Sequence changes in a minibinder directed at a Neisseriaceae thioredoxin-like protein

The target is a thiol-disulfide isomerase or thioredoxin from Neisseriaceae, a type of protein that exchanges disulfide bonds through a pair of cysteines. The site lies around that pair and the neighbouring loops.

Target sequence: MKKLLLSSLLLGMMSLANAGDFVNHANNKPIDIPTKGKQIQVLNFWASWCGPCRKEMPAMSEWYKQKGKKEKIAMIGIAIDQPQNITQFLKTTPVSYPIWRYTGNDSRQLMQSHGNKLGAYPFTVVRMPNCSTTWTTVGELSIERLEKSIQGVKNACLKA

Starting minibinder, 93 residues: QFSKDDILRILVNEDGDMAVAIMDLDGDGEPDYVGVFEKDEDGKYDWKAMIPLENAKDYLEDEIFEAVNNVREALKRNPSLAQDASGFDLDLQ

In silico complex, binder last:
Amino acid sequence: MKKLLLSSLLLGMMSLANAGDFVNHANNKPIDIPTKGKQIQVLNFWASWCGPCRKEMPAMSEWYKQKGKKEKIAMIGIAIDQPQNITQFLKTTPVSYPIWRYTGNDSRQLMQSHGNKLGAYPFTVVRMPNCSTTWTTVGELSIERLEKSIQGVKNACLKA
Amino acid sequence: QFSKDDILRILVNEDGDMAVAIMDLDGDGEPDYVGVFEKDEDGKYDWKAMIPLENAKDYLEDEIFEAVNNVREALKRNPSLAQDASGFDLDLQ
Repeated sequence: MKKLLLSSLLLGMMSLANAGDFVNHANNKPIDIPTKGKQIQVLNFWASWCGPCRKEMPAMSEWYKQKGKKEKIAMIGIAIDQPQNITQFLKTTPVSYPIWRYTGNDSRQLMQSHGNKLGAYPFTVVRMPNCSTTWTTVGELSIERLEKSIQGVKNACLKA
Repeated sequence: QFSKDDILRILVNEDGDMAVAIMDLDGDGEPDYVGVFEKDEDGKYDWKAMIPLENAKDYLEDEIFEAVNNVREALKRNPSLAQDASGFDLDLQ
């Protein structure tokens, strides 16, 4: 009887430990944020109903094409929305960087875990694996500020 | 998918450089989000952020949040106070 109770608790904990609640929107395959390496990650959290998200994404797409991809920046647009809404949004606002979907059931906790206690949109994180220095902002993000944040994270995380 | 019809009321700060829109995005008659706008060099209010109304206290200046809350309470008592946003120069693109 104790083994059955431990198995039930272990299954619950294993579900939490598998907190990879993302799929690639293009192919619907599970995908996780890398936890190792020295690649700068830019995570942009957005939703299809978010006006300022639509406003910032074309400039981010152009920046990624012209510079971010060549610099090996891992730019990821994480959509907090239903698949059909994401598809419709991207028809009129296409982007050059990967779009992932959050598939879990607690987007507020997801955003809080990345430093967005407000649940505000848009929300951008700049970070590197195994580095405690993380830059975050809520609201529309200019390319100038994005580049400054990337350089700041590089300086803090790669100088060591 | 967003339109000016989702805006129940717009508040402009004393200096005129910030506007806050009280919004009902799911259409149930109860405000759910606050849209934050900042006036640009051309005099248009650029849409900067969307904040869940339940969390707006934590990021808005106390003066602005108190005004938001006062308007929300007034709208509960008299929904006809909802404002037509068509007269505001909002950049909702």

On the target, the site includes the stretch from Ser48 to Lys55, helical Arg108, the loop from Lys117 to Pro122, and Val138 to Glu140. All structures and binding outcomes here are computed, and none has been tested by experiment. Each step makes one or more swaps in the binder and is compared with the reference, the best design so far.

Step 1 combines Leu25Thr and Asp91Glu in loops with Lys48Arg and Ile51Trp in the fourth strand. The starting design has no reliable placement on the target, so the old residues have no assignable contacts. Predicted binding is weaker. The variant also lacks a dependable pose, leaving no contacts to explain the decline.

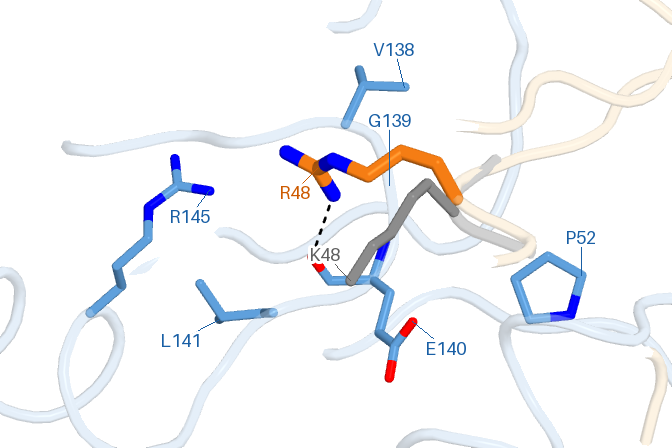
Lys48Arg near target Pro52 and Val138 to Leu141, with the old side chain in gray, the new one in orange and target residues in blue. Each close-up shows one of several predicted models, with close polar atoms joined by dashes; a bond that most other predictions lack is treated as absent in the text.

Step 2 returns to the start with Lys48Met and Ala49Arg in the fourth strand and Asn55Gln in the first helix. This is a poorer predicted binder. Its placement remains uncertain, and no single swap can be blamed.

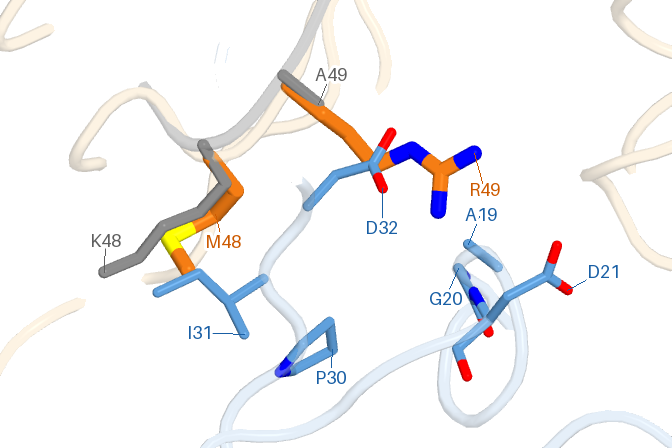
Ala49Arg and Lys48Met, with the old binder laid onto the new pose, near target Ala19 to Asp21 and Pro30 to Asp32.

Step 3 brings Leu25His in a loop, Asp46His and Ile51Arg in the fourth strand, and Asp58Asn in the first helix, again with no known contacts. The set is predicted to weaken binding. It adds net positive charge, but without a settled pose the cause is unknown.

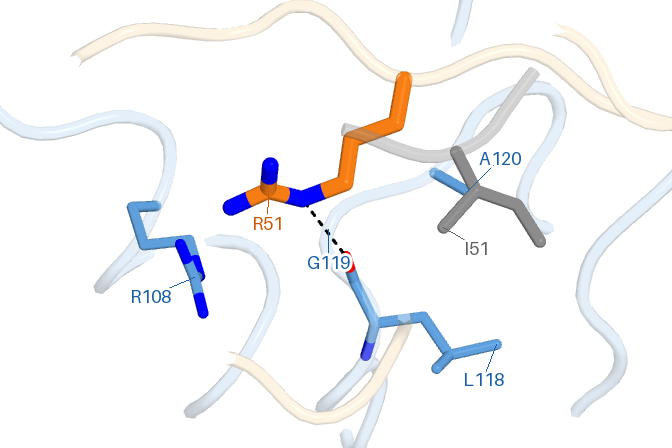
Ile51Arg near target Arg108, Leu118, Gly119 and Ala120.

Step 4 makes only Ala49Val, in the fourth strand of the still unplaced binder. Predicted binding is much stronger, and the variant becomes the reference. The binder now has a defined pose, with Val49 against target Gly139. Valine favors strand geometry and glycine leaves room for a neighbour, so the swap probably both steadies the strand and fills space against the target's backbone.

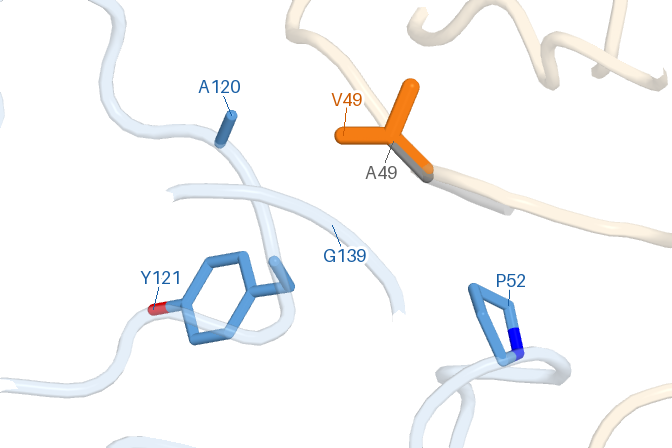
Ala49Val with target Pro52, Ala120, Tyr121 and Gly139.

Step 5 joins Tyr33Ser, Val49Ala and Asn55His. In the reference, Tyr33 of the third strand rests on target Trp49, Val49 meets Gly139, and Asn55 lies against target Leu118 and hydrogen-bonds to its backbone. The result is a poorer predicted binder. Ser33 makes no lasting contact, Ala49 only grazes the target, and the pose shifts. His55 now hydrogen-bonds to target Ser107, Arg108 and Gly119, while binder Pro52 moves from target Gly119 to Trp49. The new contacts apparently fail to repay the lost ones, although the three effects cannot be separated.

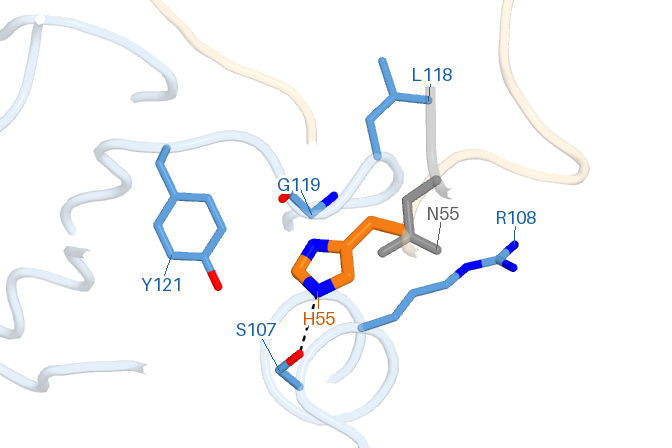
Asn55His, with the old binder laid onto the new pose, among target Ser107, Arg108, Leu118, Gly119 and Tyr121.

Step 6 changes that same partner of the target's Leu118 backbone on its own, through Asn55Glu. Predicted binding is weaker. Glu55 still touches Leu118 and gains a salt bridge with target Arg108, but the backbone hydrogen bond is gone. A short neutral amide, able to donate as well as accept hydrogen bonds, seems to suit this spot better than a longer acid.

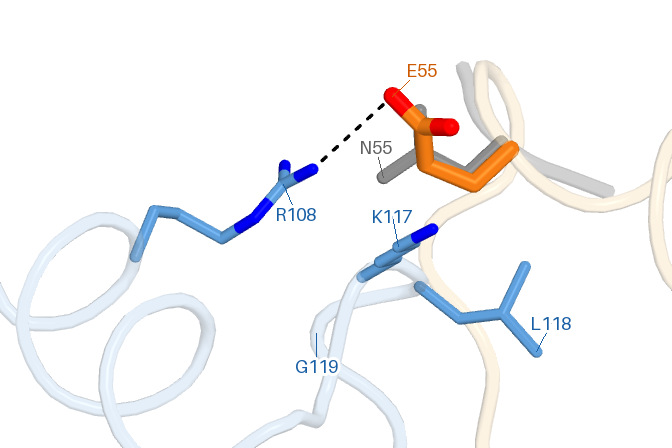
Asn55Glu with target Arg108, Lys117, Leu118 and Gly119.

Step 7 is Arg77Lys, at a position in the second helix that makes no steady contact with the target. Predicted binding is essentially unchanged, and the reference stays. Lysine keeps the charge and likewise remains off the interface.

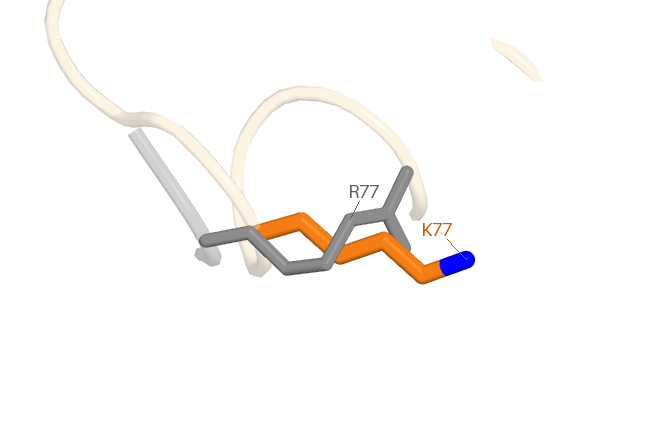
Arg77Lys, with no target residue close enough to draw.

Step 8 makes Met50Phe in the fourth strand. Met50 nestles against target Trp49, Cys50 and Pro52, and its main chain hydrogen-bonds to that of target Tyr121. The swap is predicted to weaken binding greatly. No reliable pose survives. A flexible, unbranched methionine can bend into this space, whereas a rigid ring probably crowds it and disturbs the backbone pairing.

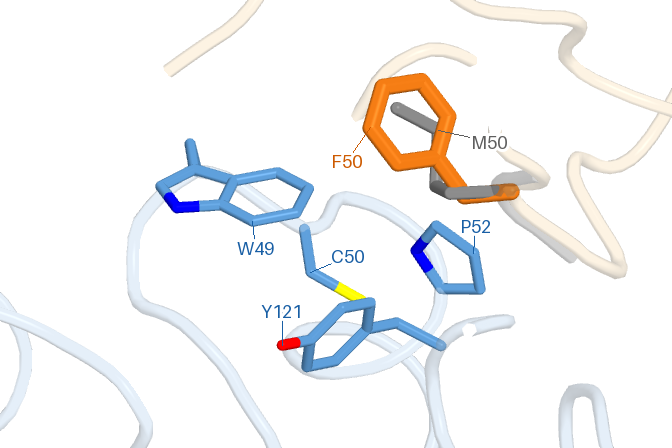
Met50Phe with target Trp49, Cys50, Pro52 and Tyr121.

Step 9 places Ile64Phe in the second helix, where the isoleucine has no target partner. This is a better predicted binder and is carried forward. Phe64 has no partner either, but binder Val49 now also reaches target Val138. The effect is presumably indirect, perhaps through packing within the binder.

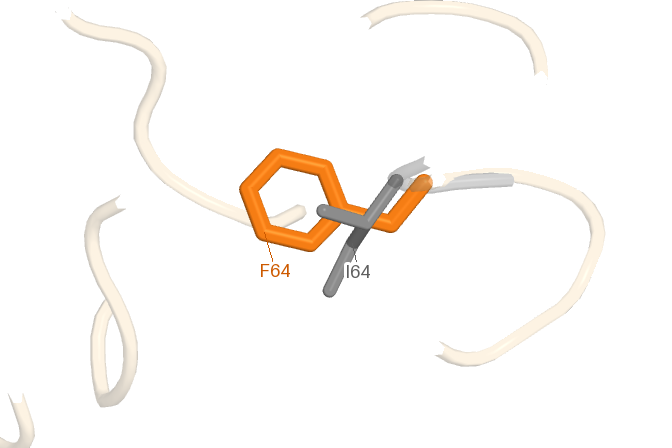
Ile64Phe, with no target residue within drawing range.

Step 10, Asn69Leu, alters another position in that helix without target contacts. Predicted binding stays about level, so the swap is not kept. Leu69 remains off the target, and binder Val49 loses its contact with target Val138. That contact alone is therefore unlikely to explain the previous gain.

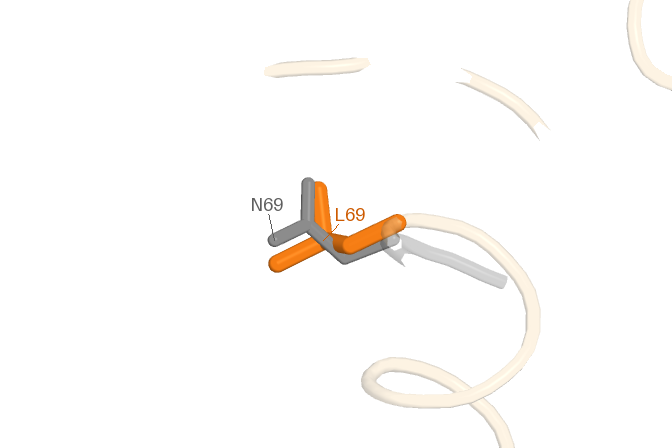
Asn69Leu, with no target residue near enough to show.

Step 11 combines Ile10Val and Asp40Lys, in the first and third strands, with Asn78Asp and Gly87Gln in loops. None of the old residues engages the target. The group is predicted to strengthen binding, and all four swaps enter the reference. The new residues are also clear of the target, and the only new encounter puts binder Asp46 near the like charge of target Glu140. The contacts do not account for the gain.

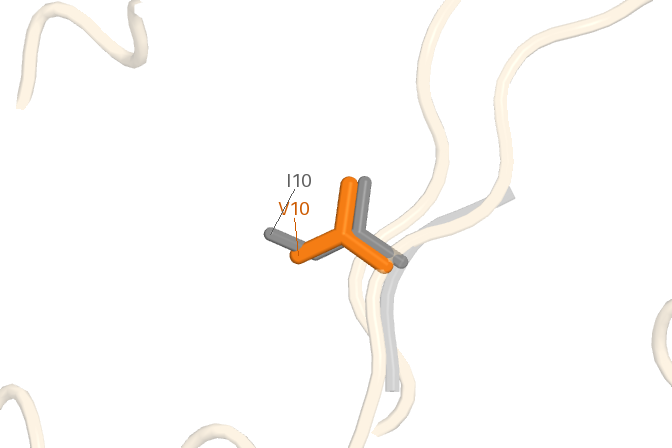
Ile10Val, with no target residue close enough to draw.

Step 12 makes Val12Ile at a first-strand position with no target contact. Predicted binding is much the same, and the reference is retained. Isoleucine also stays off the target and, being similarly branched and nonpolar, probably serves the strand equally well.

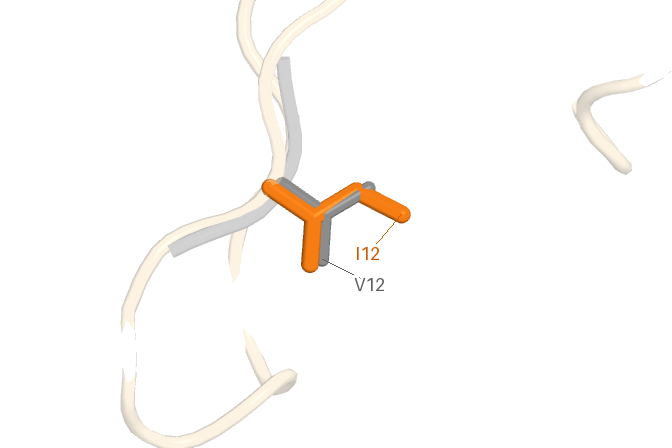
Val12Ile, with no target residue within drawing range.

Step 13 changes three loop residues that have no steady hold on the target, through Lys4Glu, Asp6Met and Asp28Asn. Predicted binding is stronger, making this the new reference. No replacement gains a lasting contact, so the reason is unclear and the credit belongs to the group.

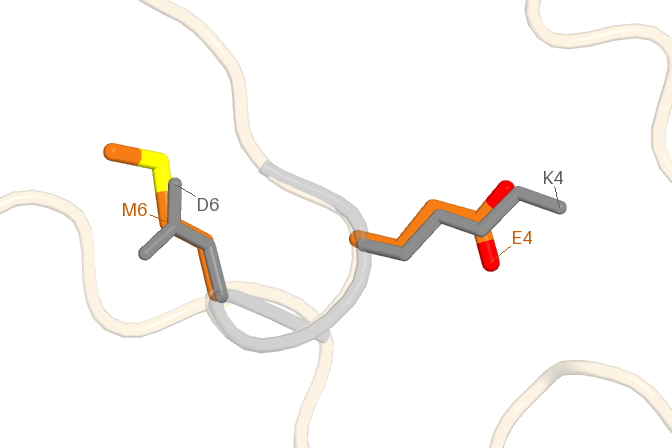
Lys4Glu and Asp6Met, with no target residue near enough to show.

Step 14 is Pro52Ser in the binder's fourth strand, where the proline sits against target Arg108 and Gly119. The variant is a far poorer predicted binder. Ser52 only brushes Gly119. Binder Glu54 also loses its salt bridge with target Arg108, and binder Trp47 its contact with target Lys55. The proline ring likely provides both nonpolar surface and a backbone constraint that positions its neighbours.

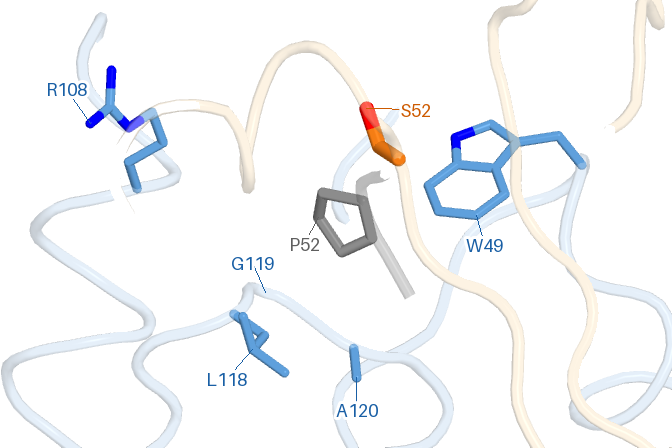
Pro52Ser with target Trp49, Arg108, Leu118, Gly119 and Ala120.

Step 15 combines Lys48Pro, Ile51Leu, Glu54Met and Gln93Met. Lys48 binds target Glu140 through both a backbone hydrogen bond and a salt bridge, and Ile51 lightly touches target Leu118 and Ala120. Glu54 pairs with target Arg108, and the terminal Gln93 has a backbone hydrogen bond to target Lys55. Predicted binding is much weaker. The binder can no longer be placed reliably. The swaps remove the charges behind two salt bridges, and proline lacks the amide hydrogen used in strand pairing, so several causes are plausible.

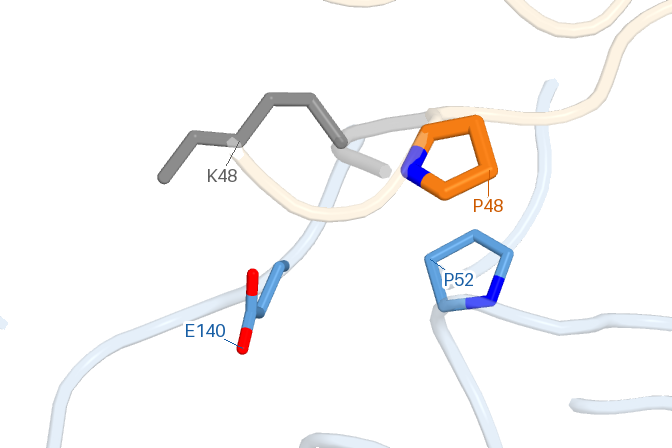
Lys48Pro, with the variant laid onto the earlier pose, near target Pro52 and Glu140.

Step 16 puts Met50Phe together with Gln1Asn at the amino terminus and Tyr59Trp in the first helix. Met50 holds its contacts around target Cys50 and Tyr121, while Gln1 skims target Trp49, Phe89 and their neighbours, and Tyr59 skims target Leu118. These swaps are predicted to weaken binding severely. The pose again becomes uncertain. Met50Phe did this alone in step 8 and is the likeliest cause.

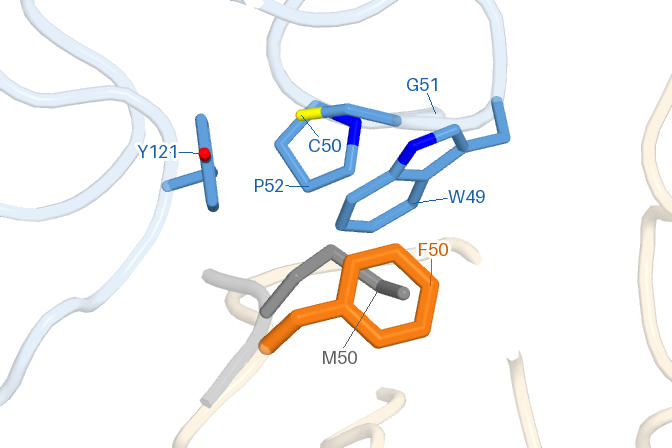
Met50Phe with target Trp49, Cys50, Gly51, Pro52 and Tyr121.

Step 17, Tyr33Gly, removes the third-strand ring that rests on target Trp49. Predicted binding is far weaker. Gly33 makes no steady contact, like serine in step 5. Losing the aromatic packing probably matters, and glycine may also loosen the binder's sheet.

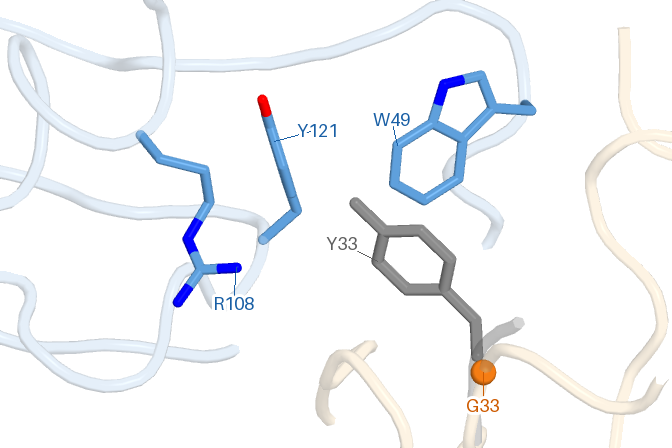
Tyr33Gly with target Trp49, Arg108 and Tyr121.

The best design is the reference from step 13, a far better predicted binder than the start, with a confidently modelled interface. It carries Lys4Glu, Asp6Met, Ile10Val, Asp28Asn, Asp40Lys, Ala49Val, Ile64Phe, Asn78Asp and Gly87Gln, of which only Ala49Val lies directly against the target.

Final sequence: QFSEDMILRVLVNEDGDMAVAIMDLDGNGEPDYVGVFEKKEDGKYDWKVMIPLENAKDYLEDEFFEAVNNVREALKRDPSLAQDASQFDLDLQ

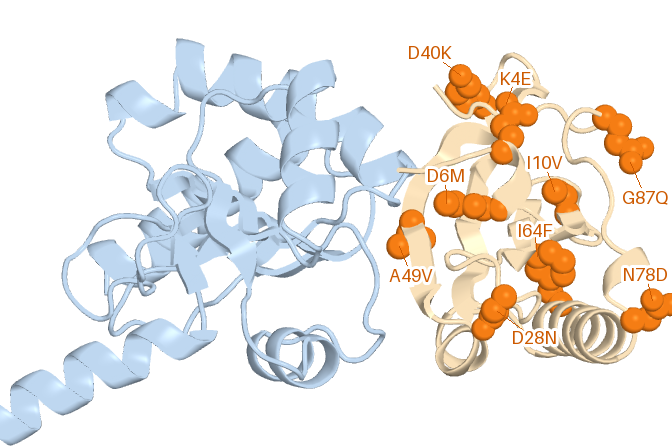
The whole final complex, with the target pale blue, the binder pale orange and side chains that differ from the start as orange spheres.

The predictions favor a binder whose fourth strand makes backbone hydrogen bonds from position 48 to target Glu140 and from position 50 to target Tyr121. Along it they favor a compact branched valine at 49 over target Gly139, a flexible methionine at 50 beside target Cys50, and proline at 52 against target Arg108 and Gly119. They also favor an aromatic at binder position 33, which covers target Trp49 along with binder Phe2 and Leu25, and a neutral asparagine at 55 for the target's Leu118 backbone.

Around this core, binder Trp47 lies on target Gly51, Pro52 and Lys55. Salt bridges link binder Lys48 to target Glu140, Glu54 to target Arg108, and Asp46 and Asp91 to target Lys55, though none was tested singly. The predictions argue against a rigid ring at binder position 50, very small residues at 33, 49 or 52, an acid at 55 and, less certainly, proline at 48.